Engineer: The target is a CASTOR ACT domain-containing protein from Phytophthora, possibly just one domain of it: MEDGQELKVTEHGNSQDEITEVEELPTMHHHPLSVPDVKLHLVQLNRTFVRRHMYSLVELLFKSEDTATRFLSYSETGDEISVVTSDECFLEKARALMEQGDQGVLVSPDFWRPVQIGNTKLGFAETGIVAGQTRVLVNAGTTVFYLSTYAMDFMLIKEDEWENALPILRDHFSLTEGVFAPLTA

The starting design is a 68-residue minibinder: GRRVEYDVKGEIIIYLKDGSPLKTPVRRVVVEVDEDDDVSTVRFYDADGNRIPIDSLVDIRQIHYRFR

Computed backbone of the complex, before any changes:
Amino acid sequence: MEDGQELKVTEHGNSQDEITEVEELPTMHHHPLSVPDVKLHLVQLNRTFVRRHMYSLVELLFKSEDTATRFLSYSETGDEISVVTSDECFLEKARALMEQGDQGVLVSPDFWRPVQIGNTKLGFAETGIVAGQTRVLVNAGTTVFYLSTYAMDFMLIKEDEWENALPILRDHFSLTEGVFAPLTA
Amino acid sequence: GRRVEYDVKGEIIIYLKDGSPLKTPVRRVVVEVDEDDDVSTVRFYDADGNRIPIDSLVDIRQIHYRFR
């Protein structure tokens, strides 16, 4: 990688040593990235109130037809249920309940764009490579929310930062646009 | 109460509370609803119609779509 014109380092002004002294992994070990044309919202449900959302959850989880751009992640820890999805019907219902004052549902106001990293679950040994790929975006000032599931890993980038992030991804990585990469078992 | 059934057409990946993957693919979900339209049970079935021994969404840690 040769990018002889870096402009922003001096504007941060000081501890470039923390950034430039981190040893980069070879670029040939970078995972290919896939950026489907889909917008995601994060929805948080309090487990105590989940029964009010159960029909919407069952429909979200189980009625779907496969599409190349449909995203769903459901996970539960303790009293919190996190749903990340592009499903507009579910989001409309969740948003309406939140606006009516339902204390058990929060819908993030931001849209997020998923960047799929590879096409299989990344093992523990892959963390250094993923950190290097994430650092490229972080060094450019991009907000990254990392979503790691049992089956796959994603970087989520805020929609209002996407226009700046996408060219960076194109310049630094092998990038497939338009669809998710099919998972290998 | 009443009963609602879903045929699962996509591939989904389910992980139980103990972190283990559900080994049997879910092909049908049956929801029973009480008189107040609250869900009373959620039951899961395989392709052969055999019940999968998970009782509700409460037993599930994560669900994701498998992309093709």

What does the site look like?

Analyst: The target offers a helical surface with hydrophobic residues such as M54, Y55, V58, L61 and F62. Beside it runs a strand from R70 to E76, with loops around T149 and L183 nearby. Every structure and every change in binding discussed here comes from computation, with no laboratory measurement behind it.

Engineer: What happens when the binder takes Y65R and R68K together?

Analyst: There is a large predicted gain, and this mutant becomes the best design so far. The start has no reliable placement on the target. Now R65, on the binder's fifth strand, pairs its backbone with target L72, rests against that residue and hydrogen bonds to the backbone of target L61. K68, at the binder's tip, only grazes target T67 and R70. This comparison alone cannot divide the credit between the replacements.

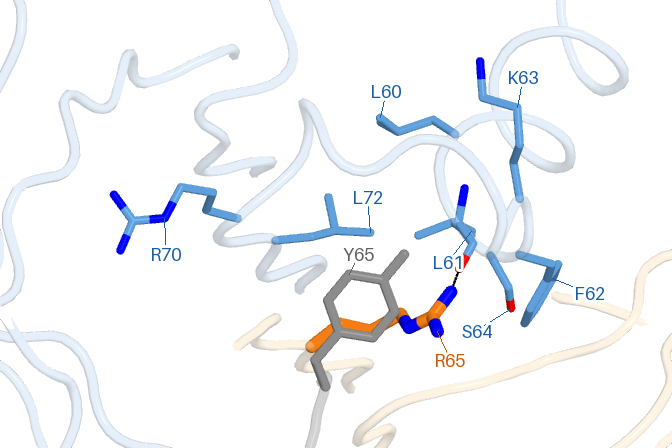
Y65R, with the old side chain in gray, the new one in orange and target residues, including L61, K63 and L72, in blue. In every panel, a dashed line is a polar contact in that particular model; some don't hold up in repeat predictions, and the text doesn't count them.

Engineer: And R61L, on the same binder strand?

Analyst: The modelled interface deteriorates sharply, so arginine stays. Binder R61 pairs backbone to backbone with target E76, whereas leucine merely brushes target Y74, S75 and E76. Leucine could form the same backbone bond, so the side chain may influence how this end of the strand settles, perhaps through attraction to the acidic E76.

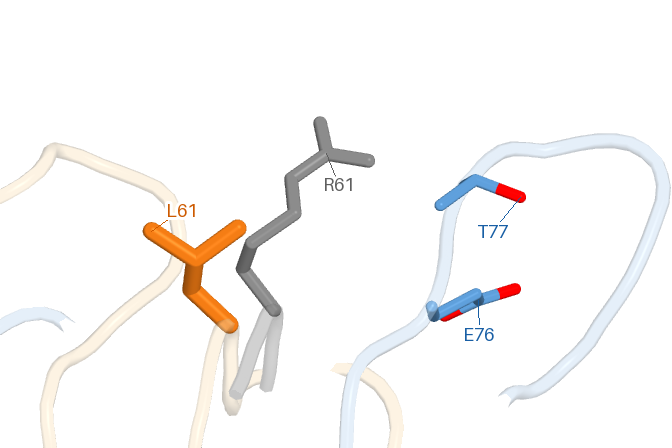
R61L beside target E76 and T77.

Engineer: What about shortening binder I63 with I63V?

Analyst: Predicted binding is about the same, and isoleucine is retained. Valine keeps the backbone pairing with target Y74 and the packing against target L61 and Y74, but no longer reaches F62. That particular contact appears dispensable.

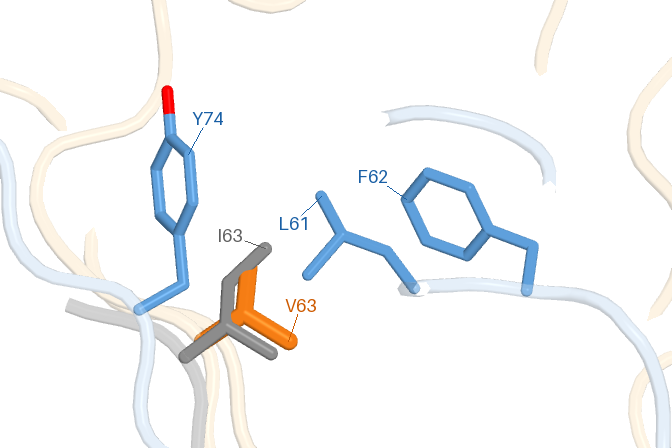
I63V among target L61, F62 and Y74.

Engineer: How does I13E fare, on the binder's second strand?

Analyst: It is computed to be favorable and is carried forward. Isoleucine hardly meets target Y150 and A151, while glutamate hydrogen bonds to T149 and lies against A151. A polar group seems to suit this loop and its threonine hydroxyl. Neighbors shift too: binder H64 gains a hydrogen bond to target S73, and binder Q62 loses those to target S75 and S148.

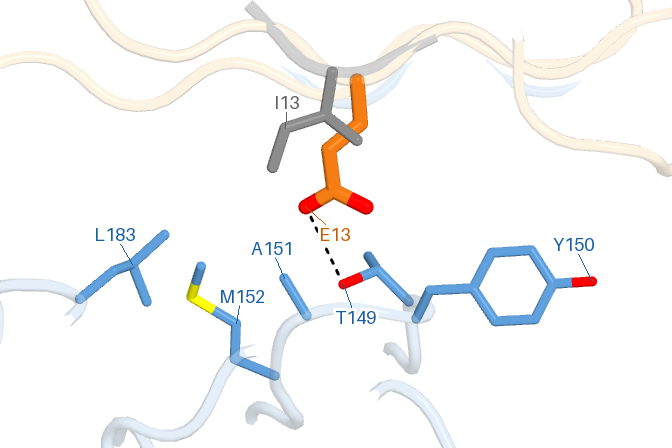
I13E near target T149, Y150 and A151.

Engineer: What does Q62Y do in the binder's fifth strand?

Analyst: That mutant is a far poorer predicted binder and is set aside. Glutamine sits against target S75, and tyrosine spreads onto Y74 and T149 as well. However, hydrogen bonds from binder E13, Y15 and H64 to target T149, Y150 and S73, respectively, disappear. The bulky ring probably disturbs this polar network.

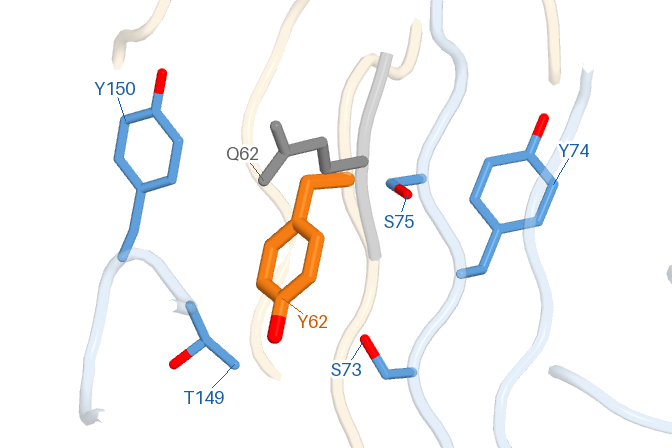
Q62Y with target Y74, S75 and T149.

Engineer: And V29A, on the binder's third strand?

Analyst: It brings a predicted loss, so valine remains. Both side chains touch target F62. Alanine presumably covers less of the ring, though the contacts themselves show no difference.

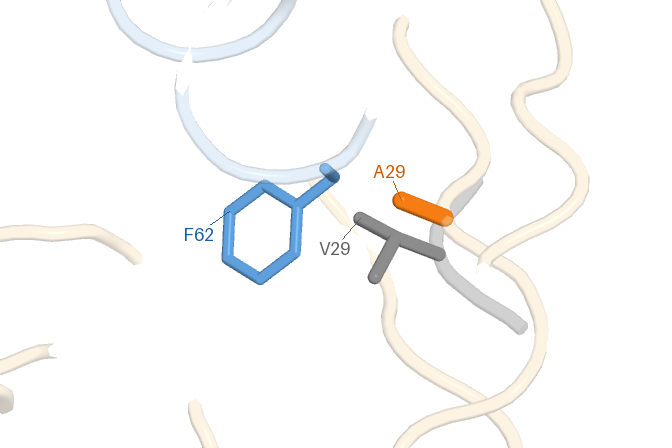
V29A facing target F62.

Engineer: What about a larger side chain there, V29L?

Analyst: This is also predicted to bind more weakly than the best design so far. Leucine still meets target F62, but binder Y6 loses its contact with that ring. With both alanine and leucine doing worse, valine seems to fill the space without crowding its neighbors, and it stays.

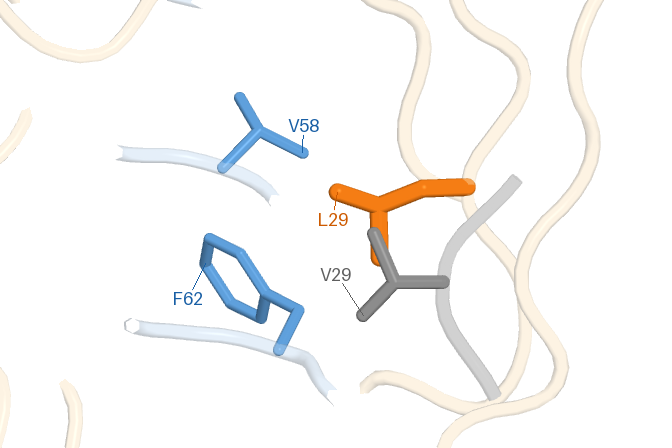
V29L near target V58 and F62.

Engineer: How about V26L, in a binder loop?

Analyst: The modelled interface improves, making this the best design so far. Valine has no consistent contact with the target, while leucine reaches F62. The extra length likely helps bury that aromatic ring, and the gain comes despite a lost hydrogen bond from binder Y15 to the backbone of target Y150.

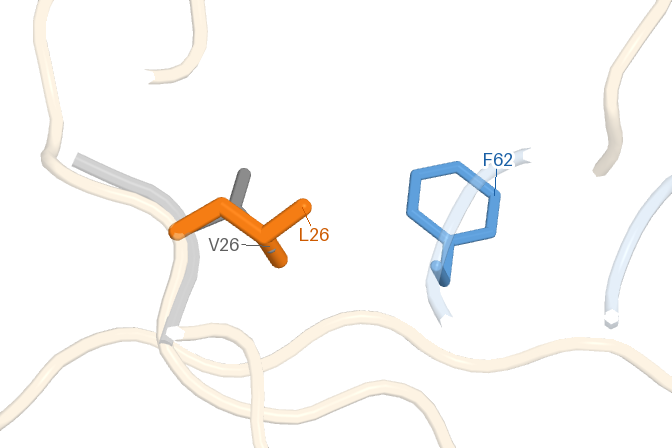
V26L beside target F62.

Engineer: What if binder position 65 returns to tyrosine, with R65Y?

Analyst: The predicted loss is large, and arginine is kept. R65 hydrogen bonds to the backbones of target L61 and K63. Tyrosine preserves the L61 bond and the pairing with target L72, and adds contacts with T67 and R70, but gives up K63. Binder H64 and R66 also lose their bonds to target S73 and Q116. Arginine's positive, hydrogen-donating tip plausibly suits the backbone carbonyls exposed where the target helix ends.

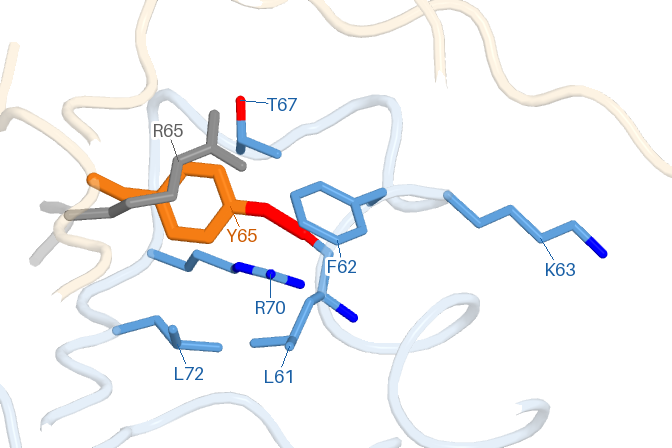
R65Y among target L61, K63, R70 and L72.

Engineer: And its neighbor, with R66M?

Analyst: The prediction is essentially unchanged, so R66 stays. Arginine hydrogen bonds to target Q116 and the backbone of A181 while lying against M152, F180 and L183. Methionine packs against target Q116, F154, F180 and L183. Nonpolar contact may make up for the missing bonds.

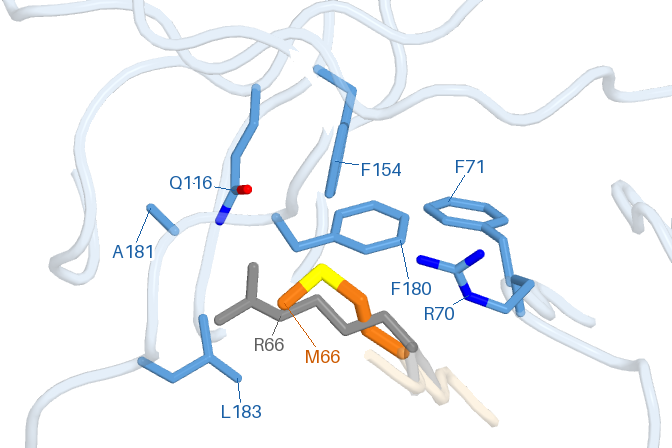
R66M with target Q116, F154, F180 and L183.

Engineer: What comes of L26I in the binder?

Analyst: It is computed to be unfavorable, and leucine keeps its place. Leucine rests on target F62, whereas isoleucine scarcely reaches it, and binder Y6 loses contact with the ring too. The two side chains are the same size, so shape is the likely cause: isoleucine, like valine, branches close to the backbone.

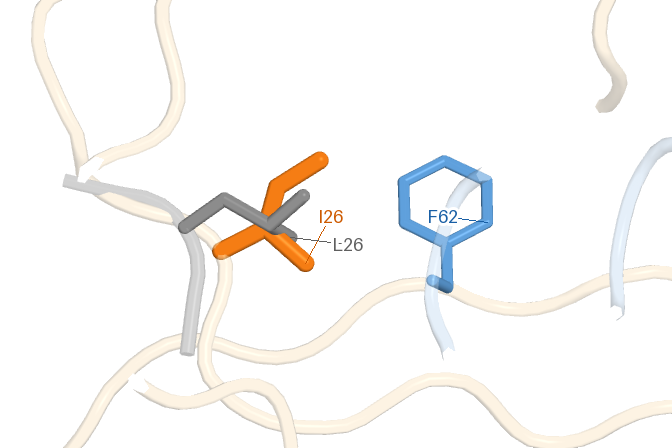
L26I facing target F62.

Engineer: How does I63V behave now that the binder carries E13 and L26?

Analyst: Again there is no appreciable predicted change, and I63 remains. Valine holds on to target L61 and the backbone pairing with Y74, although packing against F62 and Y74 drops away. The retained contacts may be the ones that matter most here.

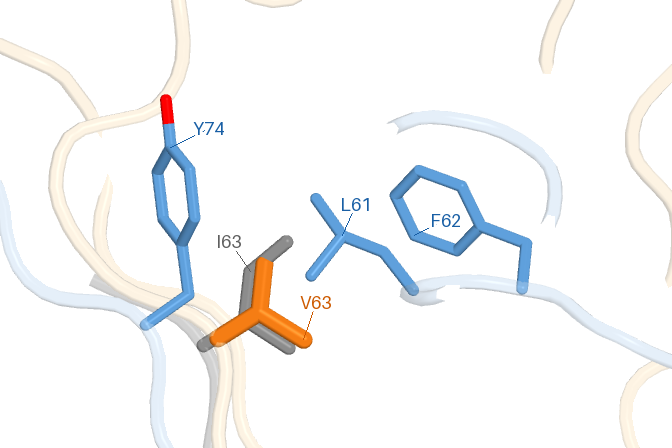
I63V with target L61, F62 and Y74.

Engineer: What about I60P, in the loop before the binder's fifth strand?

Analyst: The modelled interface deteriorates severely, and the replacement is dropped. Isoleucine only skims target Y74 and E76, yet with proline the binder can no longer be placed reliably. Such light contacts cannot explain that. Proline restricts the backbone and lacks an amide hydrogen, so it may distort the entry into the pairing strand.

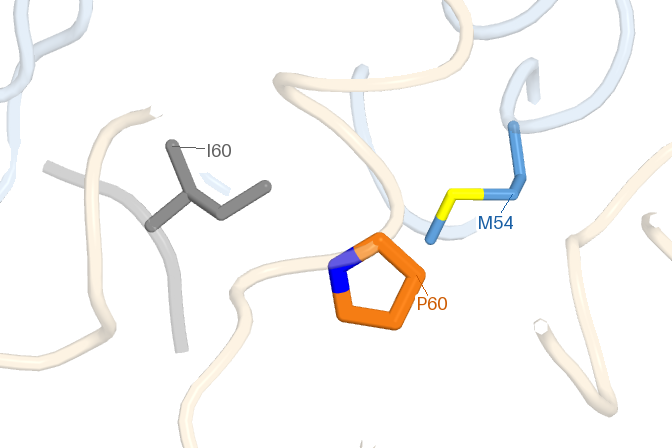
I60P laid onto the earlier design's pose, near target M54.

Engineer: And Y6F with V39I, in the binder's first strand and a loop?

Analyst: Together they leave predicted binding about level, and neither is adopted. Binder Y6 lies against target V58, E59 and F62, and phenylalanine adds Y55 and K63. Binder V39 meets target M54 and Y55, and isoleucine adds V58. The wider contact brings no net benefit, and the individual effects cannot be separated.

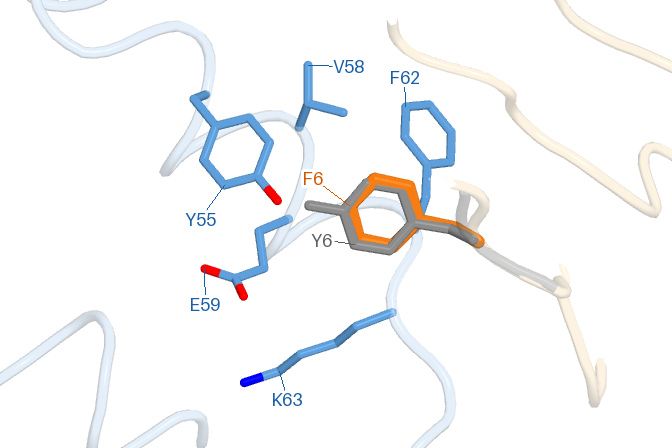
Y6F beside target Y55, V58, E59, F62 and K63.

Engineer: What does L57M do in the binder?

Analyst: It is computed to be neutral, so leucine stays. Both versions of this loop residue touch target M54 and F62, with methionine trading target L61 for V58. The patch seems to accept either hydrophobic shape.

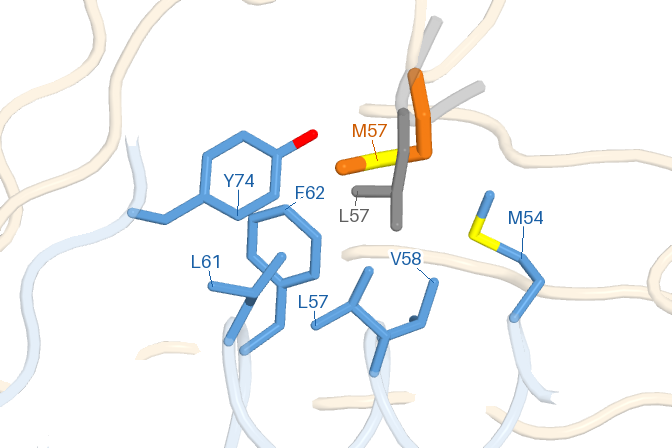
L57M among target M54, V58, L61 and F62.

Engineer: How about E11W, in another binder loop?

Analyst: The mutant is neither a better nor a poorer predicted binder, and E11 is retained. Glutamate contacts target L183, and tryptophan extends to A151 and M152 as well. The contacts do not explain why the added coverage yields nothing.

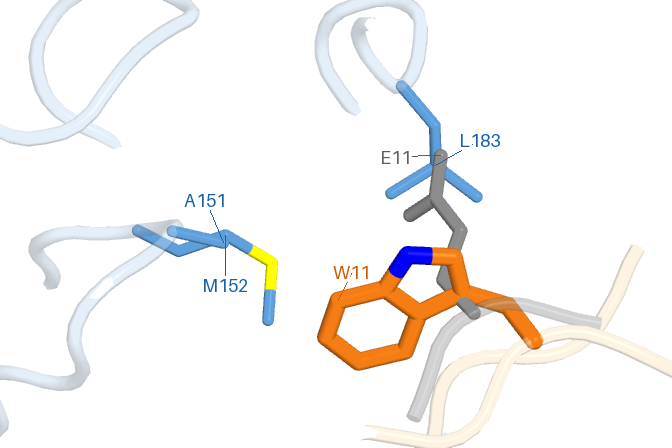
E11W near target A151, M152 and L183.

Engineer: And K68R, restoring the binder's original end residue?

Analyst: The modelled interface holds steady, so lysine stays. K68 barely reaches target T67, while arginine hydrogen bonds to the backbone of target F180 and leans on P182. Contacts at a mobile chain end may be worth little. Together with R65Y, this points to Y65R as the source of the first mutant's predicted gain.

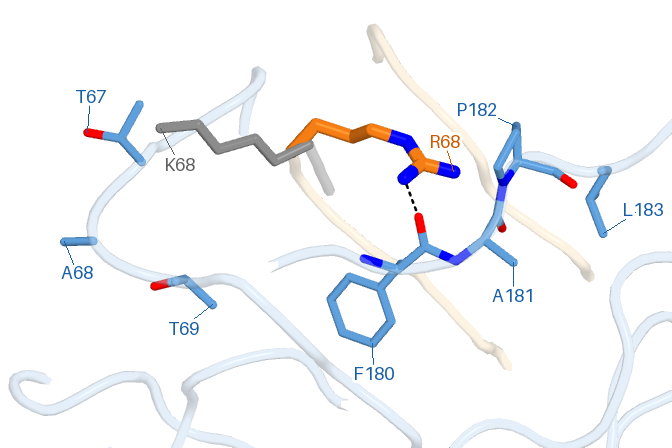
K68R with target T67, F180 and P182.

Engineer: Which design comes out best overall?

Analyst: The one carrying I13E, V26L, Y65R and R68K, which has a confidently modelled interface and is predicted to bind far more tightly than the start: GRRVEYDVKGEIEIYLKDGSPLKTPLRRVVVEVDEDDDVSTVRFYDADGNRIPIDSLVDIRQIHRRFK

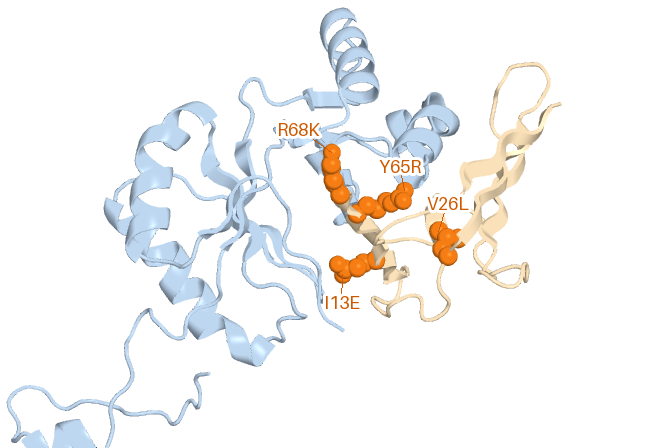
The whole final complex, with the target in pale blue, the binder in pale orange and side chains that differ from the start as orange spheres.

Engineer: So what does this target want from a binder?

Analyst: The predictions favor a strand that pairs with the target's own, with binder R61, I63, R65 and F67 opposite target E76, Y74, L72 and R70. Arginine is strongly preferred over tyrosine at binder position 65, where it also reaches the end of the target helix, and over leucine at 61.

They also favor a fitted hydrophobic cluster around target F62, with leucine at binder position 26 and valine at 29, accompanied by Y6, L57 and I63. Near target S73, S75 and T149, they favor the polar set of binder E13, Q62 and H64.

Binder positions 11, 57, 63, 66 and 68 tolerate the alternatives tried, and extra contacts alone do not ensure a predicted gain. The replacements to avoid include proline at binder position 60, tyrosine at 62, early-branching side chains at 26, and alanine or leucine at 29.